Designing a minibinder against a Pseudomonadaceae thioesterase domain-containing protein

A tryptophan projects from a strand of the target, a thioesterase domain-containing protein from Pseudomonadaceae, and marks the site where a 93-residue minibinder docks.

Target sequence: MTDLTASPAAAPAESGLETFPSGRFTFQEFLGLERWIDGDVVRARLRHRPELMNYIGSFHGGVLMSVLDAAMAGAIRAQMPGCSMVTIDMATHFMGSTSGEINAVGRVLRRTRTLCFCVAEIFDEAGELVASATGSFKYRPAAAGTVQPTRE

Starting binder: MAYILRLQVEDDAKFGRAMIEVTKRANKAGADLKAYILEEGGIQSYAVDFDTKAELDANKAALREVGLTEADLAKFTAEKLPDEDRLENRFRR

Here is the predicted structure of the unmutated complex.
Amino acid sequence: MTDLTASPAAAPAESGLETFPSGRFTFQEFLGLERWIDGDVVRARLRHRPELMNYIGSFHGGVLMSVLDAAMAGAIRAQMPGCSMVTIDMATHFMGSTSGEINAVGRVLRRTRTLCFCVAEIFDEAGELVASATGSFKYRPAAAGTVQPTRE
Amino acid sequence: MAYILRLQVEDDAKFGRAMIEVTKRANKAGADLKAYILEEGGIQSYAVDFDTKAELDANKAALREVGLTEADLAKFTAEKLPDEDRLENRFRR
């Protein structure tokens, strides 16, 4: 199992990227995904943006997968604030399509010492199920003191 | 105007748990708070906005009631922002 505290080699470098001023731009910020903790679940919301649609005008399947992954990851963070994690796998069902606002819910099904198993669902504005996923995550609790890699 | 209480991700999970617990208690008592999970420039944070300073101060008092010291509360930042910068409005654009 890969050490989750290792510096990600693929992460954007420090400021210097045309679209990445010093640590300000992330995939979550690009996506515009709203996420919040609601009791034992995490909820997420994403509005229509043309760049997130497929060629037919519905949300791209990759965007739906990203929302599902973020909802599950958020649910883990709600149970263990400050933890680091990586997705191990995700199985997704695409059951409908929409271009309107989507709402997702994510929850932890079971947590072991190093793994979390989660589910998430996406609904359209009418409350109809658009997609669902199950996933497993490797996580590491926040350590005493800050152990984040030095950014260069 | 909005009042925002923010906590950057910390190595000790007690701060995040306290914020989540206090939000849950407030909502059971009739509030309608969202504890947002934010990622800003690669930094994770939890944030709640409030309509009034009194609500923000009550939230900070509740954090003390669940065991946070004044040194612990220094890890939270509070700021006053125009309504367009309220957390829910950031995602409506």

Every structure and every verdict on binding here comes from computation, not experiment.

Initially, binder A35 and I37 form backbone hydrogen bonds with target I37 and R35, respectively (both chains have an I37). Binder Y36 lies against the tryptophan, target W36, while binder I20 and Y46 meet target I37.

The first mutant, I to G at position 37 with G to Q at position 41, is predicted to weaken binding greatly. Binder I37 originally touches target R35, I37 and G74, and the binder's G41 backbone hydrogen-bonds to target E29. The mutant cannot be placed reliably. Glycine removes packing and favors strands poorly, but either mutation could be responsible.

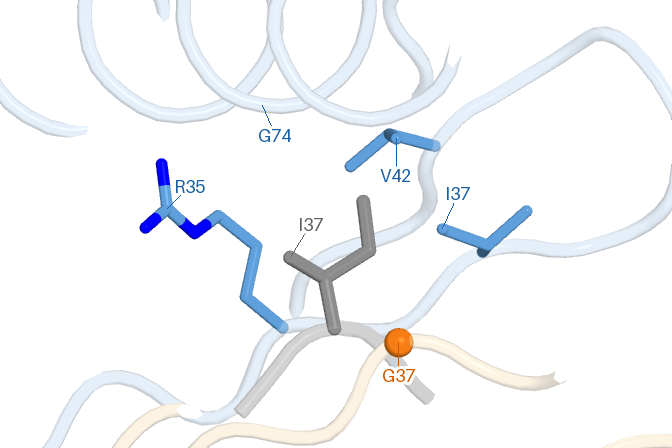
I to G at position 37 near target R35, I37 and G74, with the old side chain gray, the new residue orange and the target blue. Dashes in these pictures mark polar contacts in a single prediction; a bond that most other predictions lack is treated as absent in the text.

Y to D at position 36 is predicted to be strongly deleterious. The tyrosine rests against target W36 and E34 and hydrogen-bonds to the latter; with aspartate, no dependable docking emerges. Losing the ring while putting a negative charge beside a glutamate is a likely cause.

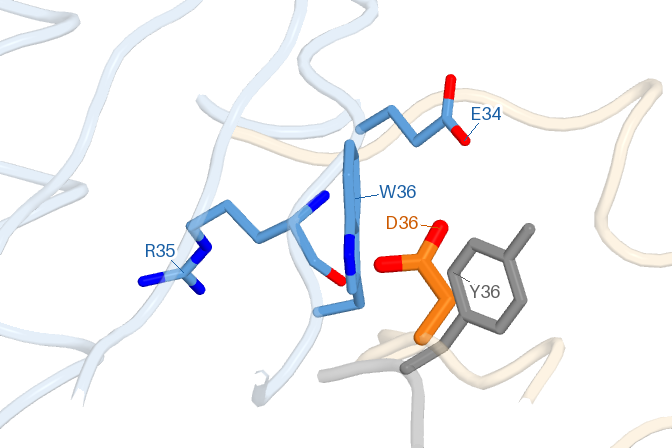
Y to D at position 36, overlaid on the earlier pose, with target E34 and W36.

Y to F at position 46 is predicted to strengthen binding. This strand residue gives up its hydrogen bond to the backbone of target R77, but packs against that arginine and still meets target I37 and P81. The patch seems to prefer a wholly nonpolar ring. This mutant becomes the running best.

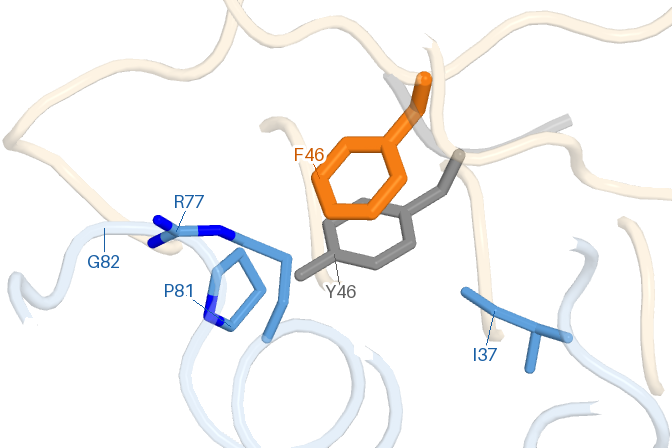
Y to F at position 46, with target I37, R77 and P81.

With G to Y at position 42 and K to R at position 53, predicted binding is reduced. The loop glycine only grazes the target, whereas tyrosine leans on target R24 and the binder shifts. Helix position 53 makes no lasting contact either way. The loop may need glycine's flexibility more than added packing.

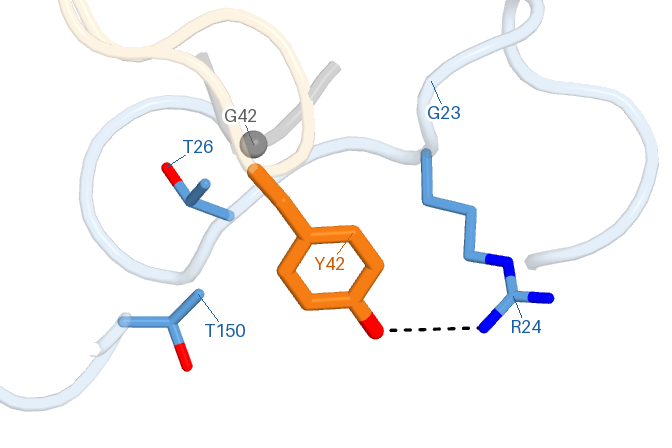
G to Y at position 42, with target R24 and T26.

Combining I to Y at position 37 with R to E at position 93 underperforms badly in silico. Tyrosine keeps the backbone bond to target R35 and hydrogen-bonds to target R77, but loses target I37 as the pose moves. Position 93 stays marginal. The ring may be too bulky for the isoleucine's space.

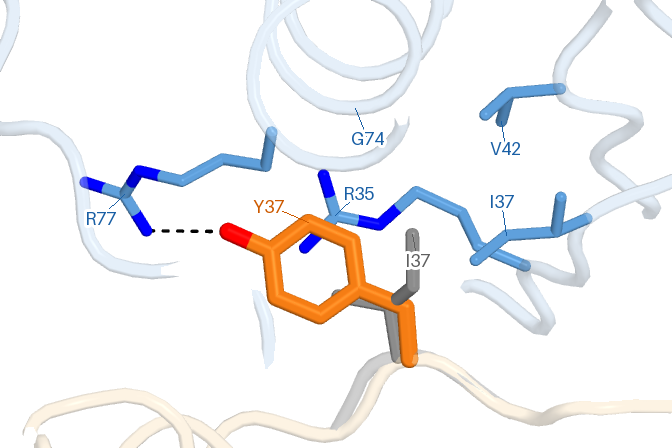
I to Y at position 37, with target R35, I37 and R77.

E to Y at position 39 plus G to L at position 41 sharply reduces predicted binding. In the running best, binder E39 hydrogen-bonds to target T26, and the binder's G41 backbone to target E29. The mutant has no trustworthy pose; bulkier residues plausibly disrupt this polar corner.

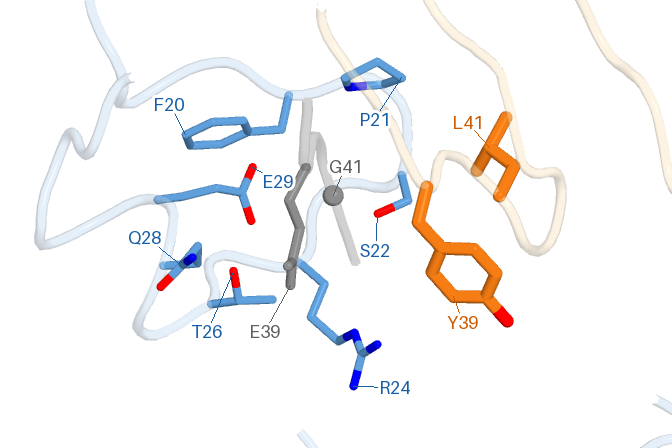
E to Y at position 39 and G to L at position 41, overlaid on the earlier pose, with target T26, Q28 and E29.

V to Q at position 9 with F to K at position 46 is predicted to be highly deleterious. Position 9 touches target R77 before and after. Lysine retains target I37 but loses P81 and brings positive charge near R77, so repulsion may help explain the shifted pose.

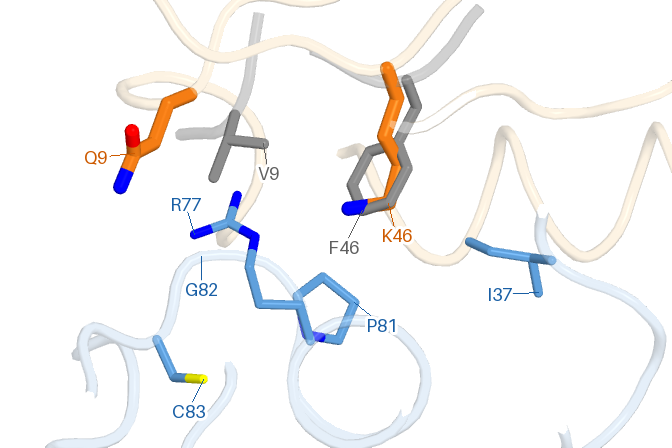
V to Q at position 9 and F to K at position 46, with target I37, R77 and P81.

The mutant with D to K at position 32 and A to V at position 35 outperforms the running best in silico. Loop position 32 has no stable contact in either form. Valine preserves alanine's backbone bond and packing with target I37, and binder I37 gains target V42. A branched side chain may steady the strand pairing, though its effect is not isolated. Both mutations carry forward.

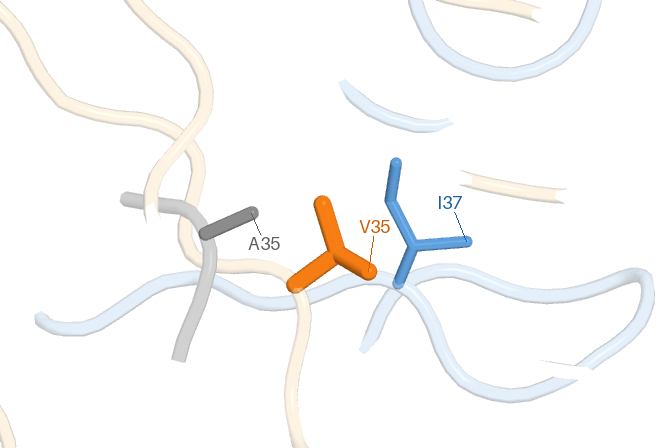
A to V at position 35, with target I37.

E to Q at position 79 with D to E at position 83 is predicted to be neutral. Neither original residue engages the target steadily. The pose changes and glutamine reaches target L4, without evident benefit, so neither mutation is kept.

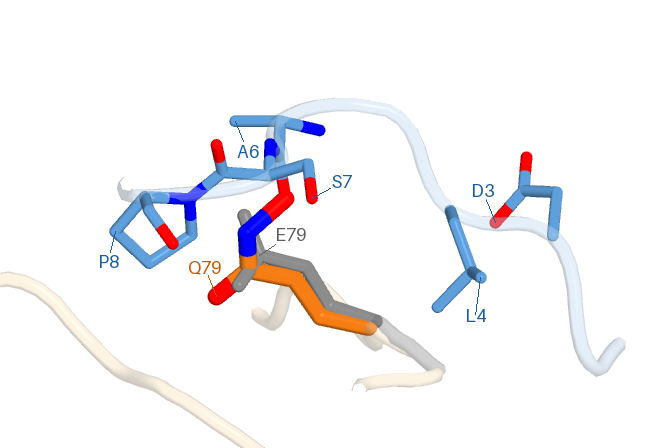
E to Q at position 79 near target L4, with the old binder overlaid on the new pose.

After A to L at position 13 and R to H at position 17, predicted binding is essentially unchanged. On this binder helix, leucine turns a glancing contact into packing with target M80 and P81. Histidine keeps arginine's contact with target P81 and adds a bond to the target's Q79 backbone. These additions apparently matter little, and the running best stands.

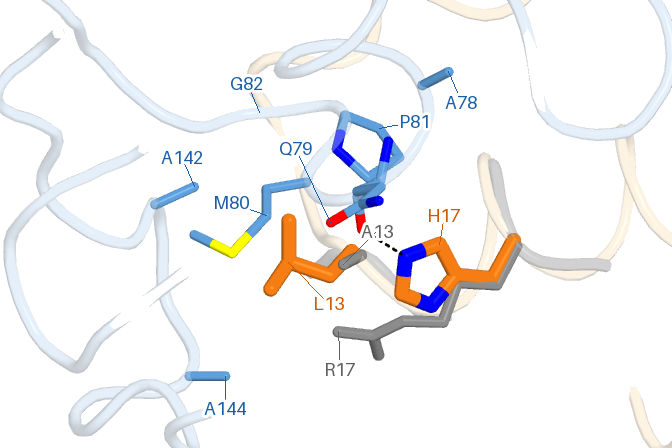
A to L at position 13 and R to H at position 17, with target Q79, M80 and P81.

F to S at position 46 with F to I at position 91 is predicted to weaken binding. Serine loses the ring's contacts with target I37, R77 and P81. In the binder's tail, position 91 trades packing on target L33 and E34 for a backbone bond to R47. Lost nonpolar surface probably accounts for the decline.

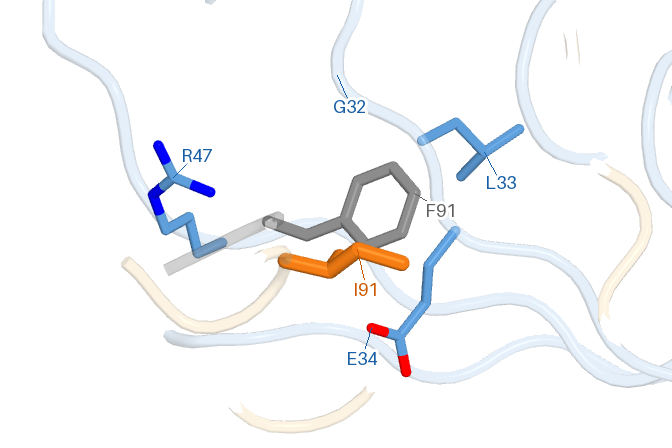
F to I at position 91, with target L33, E34 and R47.

L to Y at position 5 with D to E at position 72 is predicted to be beneficial. Neither the strand position 5 nor the helix position 72 contacts the target consistently, before or after, so direct contacts do not explain the gain. The binder does shift, and its D11 gains a salt bridge with target R77 and a hydrogen bond to the target's G82 backbone. Both mutations join the running best.

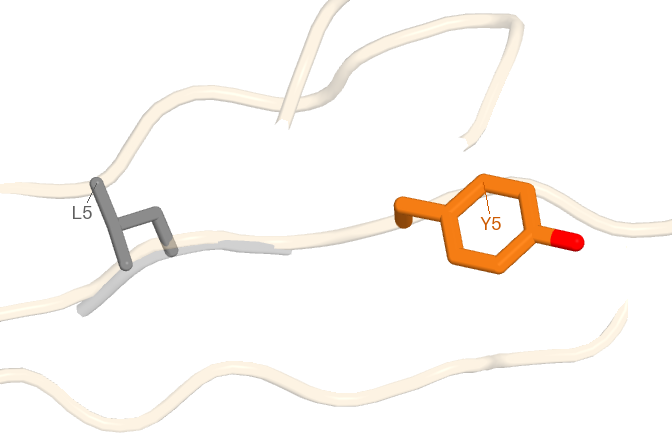
L to Y at position 5, with the old binder overlaid on the new pose and no target residue close enough to draw.

R to M at position 17 leaves predicted binding about level. Methionine packs against target P81, which arginine now only brushes, while binder E88 loses backbone bonds to target R45 and R47. Gains and losses may cancel, and arginine stays.

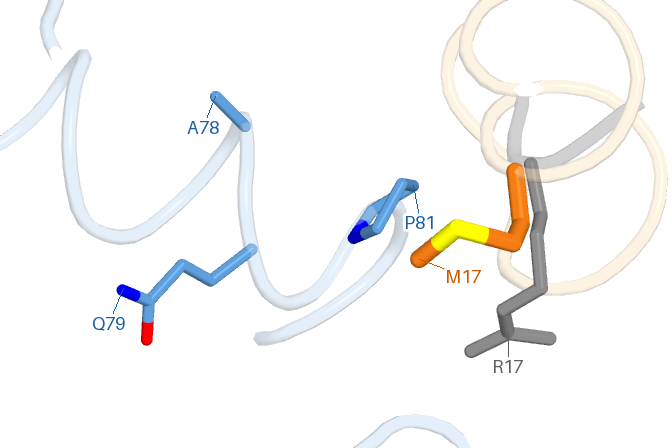
R to M at position 17, with target A78, Q79 and P81.

K to R at position 34 together with F to R at position 91 is predicted to be neutral. Position 34 still lies against target W36, now with its charge near target R45. Position 91 lets go of target G32 and E34, suggesting that its ring is dispensable. Neither mutation is retained.

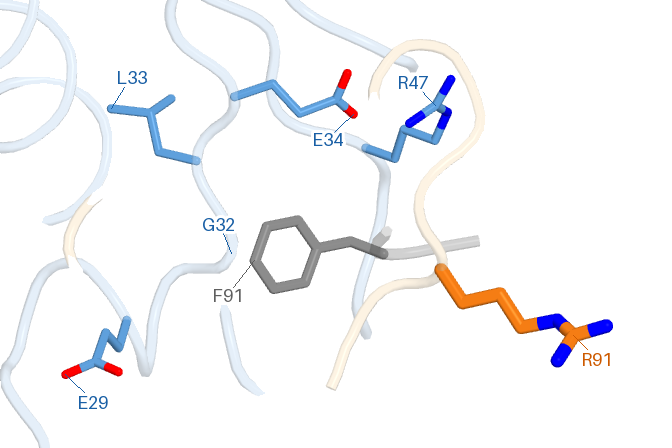
F to R at position 91, with target G32 and E34.

I to S at position 20 underperforms in silico. Isoleucine reaches from the binder helix to target I37 and A78, whereas serine scarcely reaches the former. A small polar group probably leaves this hydrophobic patch poorly covered.

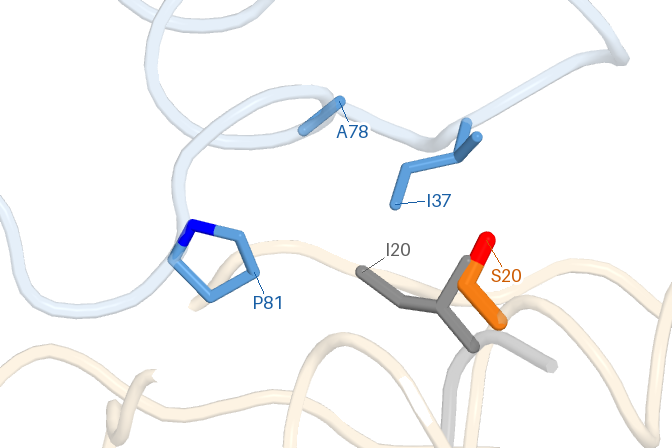
I to S at position 20, with target I37 and A78.

For F to Q at position 46, predicted binding is reduced. Packing against target I37, R77 and P81 dwindles to a faint touch on P81, and the binder moves. This single mutation supports the inference that the ring matters here.

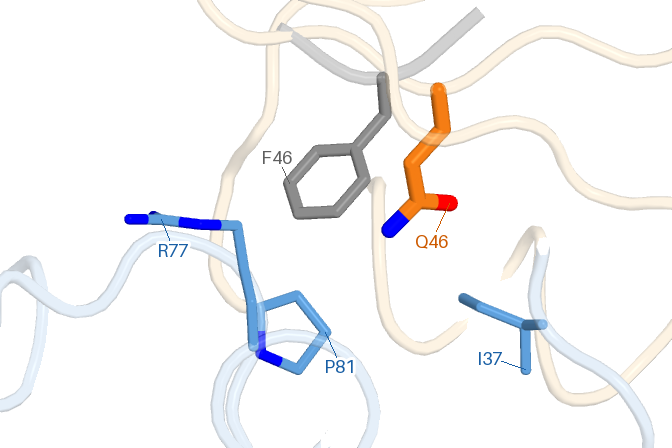
F to Q at position 46, with target I37, R77 and P81.

R to W at position 17 performs much like the running best in silico. Where arginine skims target P81, tryptophan lies against target P149, and binder E88 again loses its backbone bonds. The position appears tolerant, and the mutation is not kept.

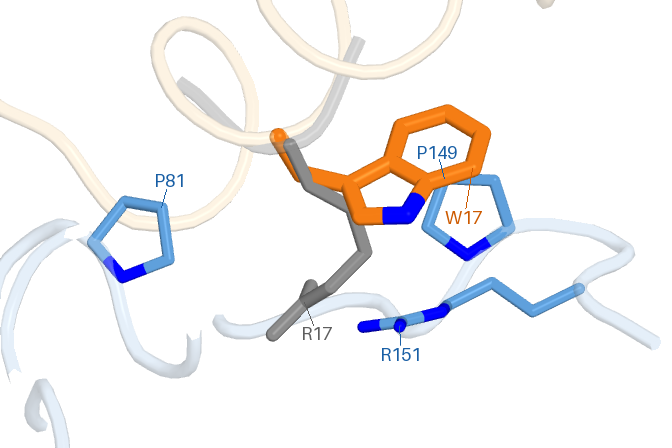
R to W at position 17, with target P81 and P149.

V to L at position 35 with Q to L at position 44 is predicted to weaken binding severely. Position 35 loses its backbone bond and packing with target I37. Position 44 exchanges a hydrogen bond to target R77 for contact with target T112 in an altered pose, and binder Y36 leaves target W36. Either a poor fit at 35 or the lost amide at 44 could unseat the binder.

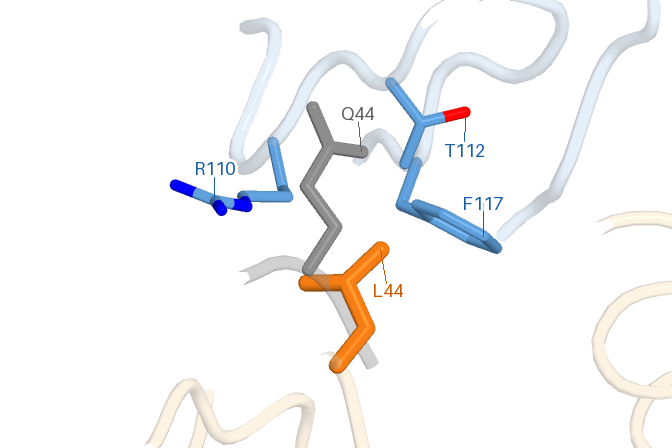
Q to L at position 44 near target R110, T112 and F117, with the old binder overlaid on the new pose.

The best design overall carries L to Y at position 5, D to K at position 32, A to V at position 35, Y to F at position 46 and D to E at position 72. It far outperforms the start in silico, and its interface is modelled with confidence.

Final binder: MAYIYRLQVEDDAKFGRAMIEVTKRANKAGAKLKVYILEEGGIQSFAVDFDTKAELDANKAALREVGLTEAELAKFTAEKLPDEDRLENRFRR

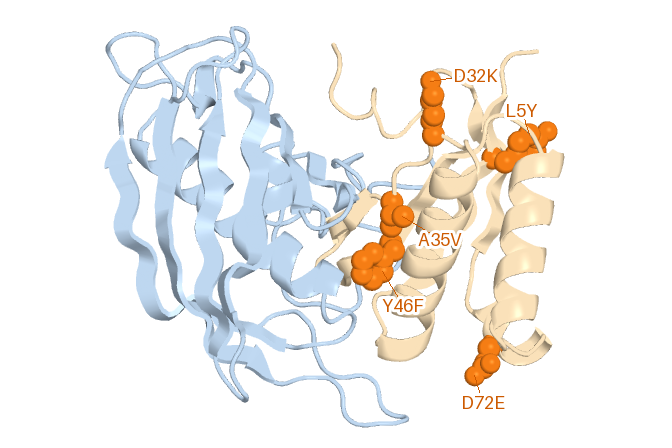
The final complex, with the target pale blue, the binder pale orange and side chains that differ from the start as orange spheres.

The predictions favor a binder whose positions 35 and 37 pair through their backbones with target I37 and R35, carrying valine and isoleucine, with an aromatic residue at 36 against target W36. They also favor nonpolar cover around target I37, A78 and P81, supplied by binder I20 and F46. Around this core, binder D11 and Q44 offer polar partners to target R77, and binder E39 and G41 bond to target T26 and E29, although no single mutation tests these roles.

Binder position 17, and probably 91, can vary. The changes to avoid are aspartate at 36 and polar or charged replacements at 20 and 46. On the less certain evidence of paired mutations, the predictions also disfavor glycine or tyrosine at 37, leucines at 35 and 44, and bulky residues in place of the glycines at 41 and 42.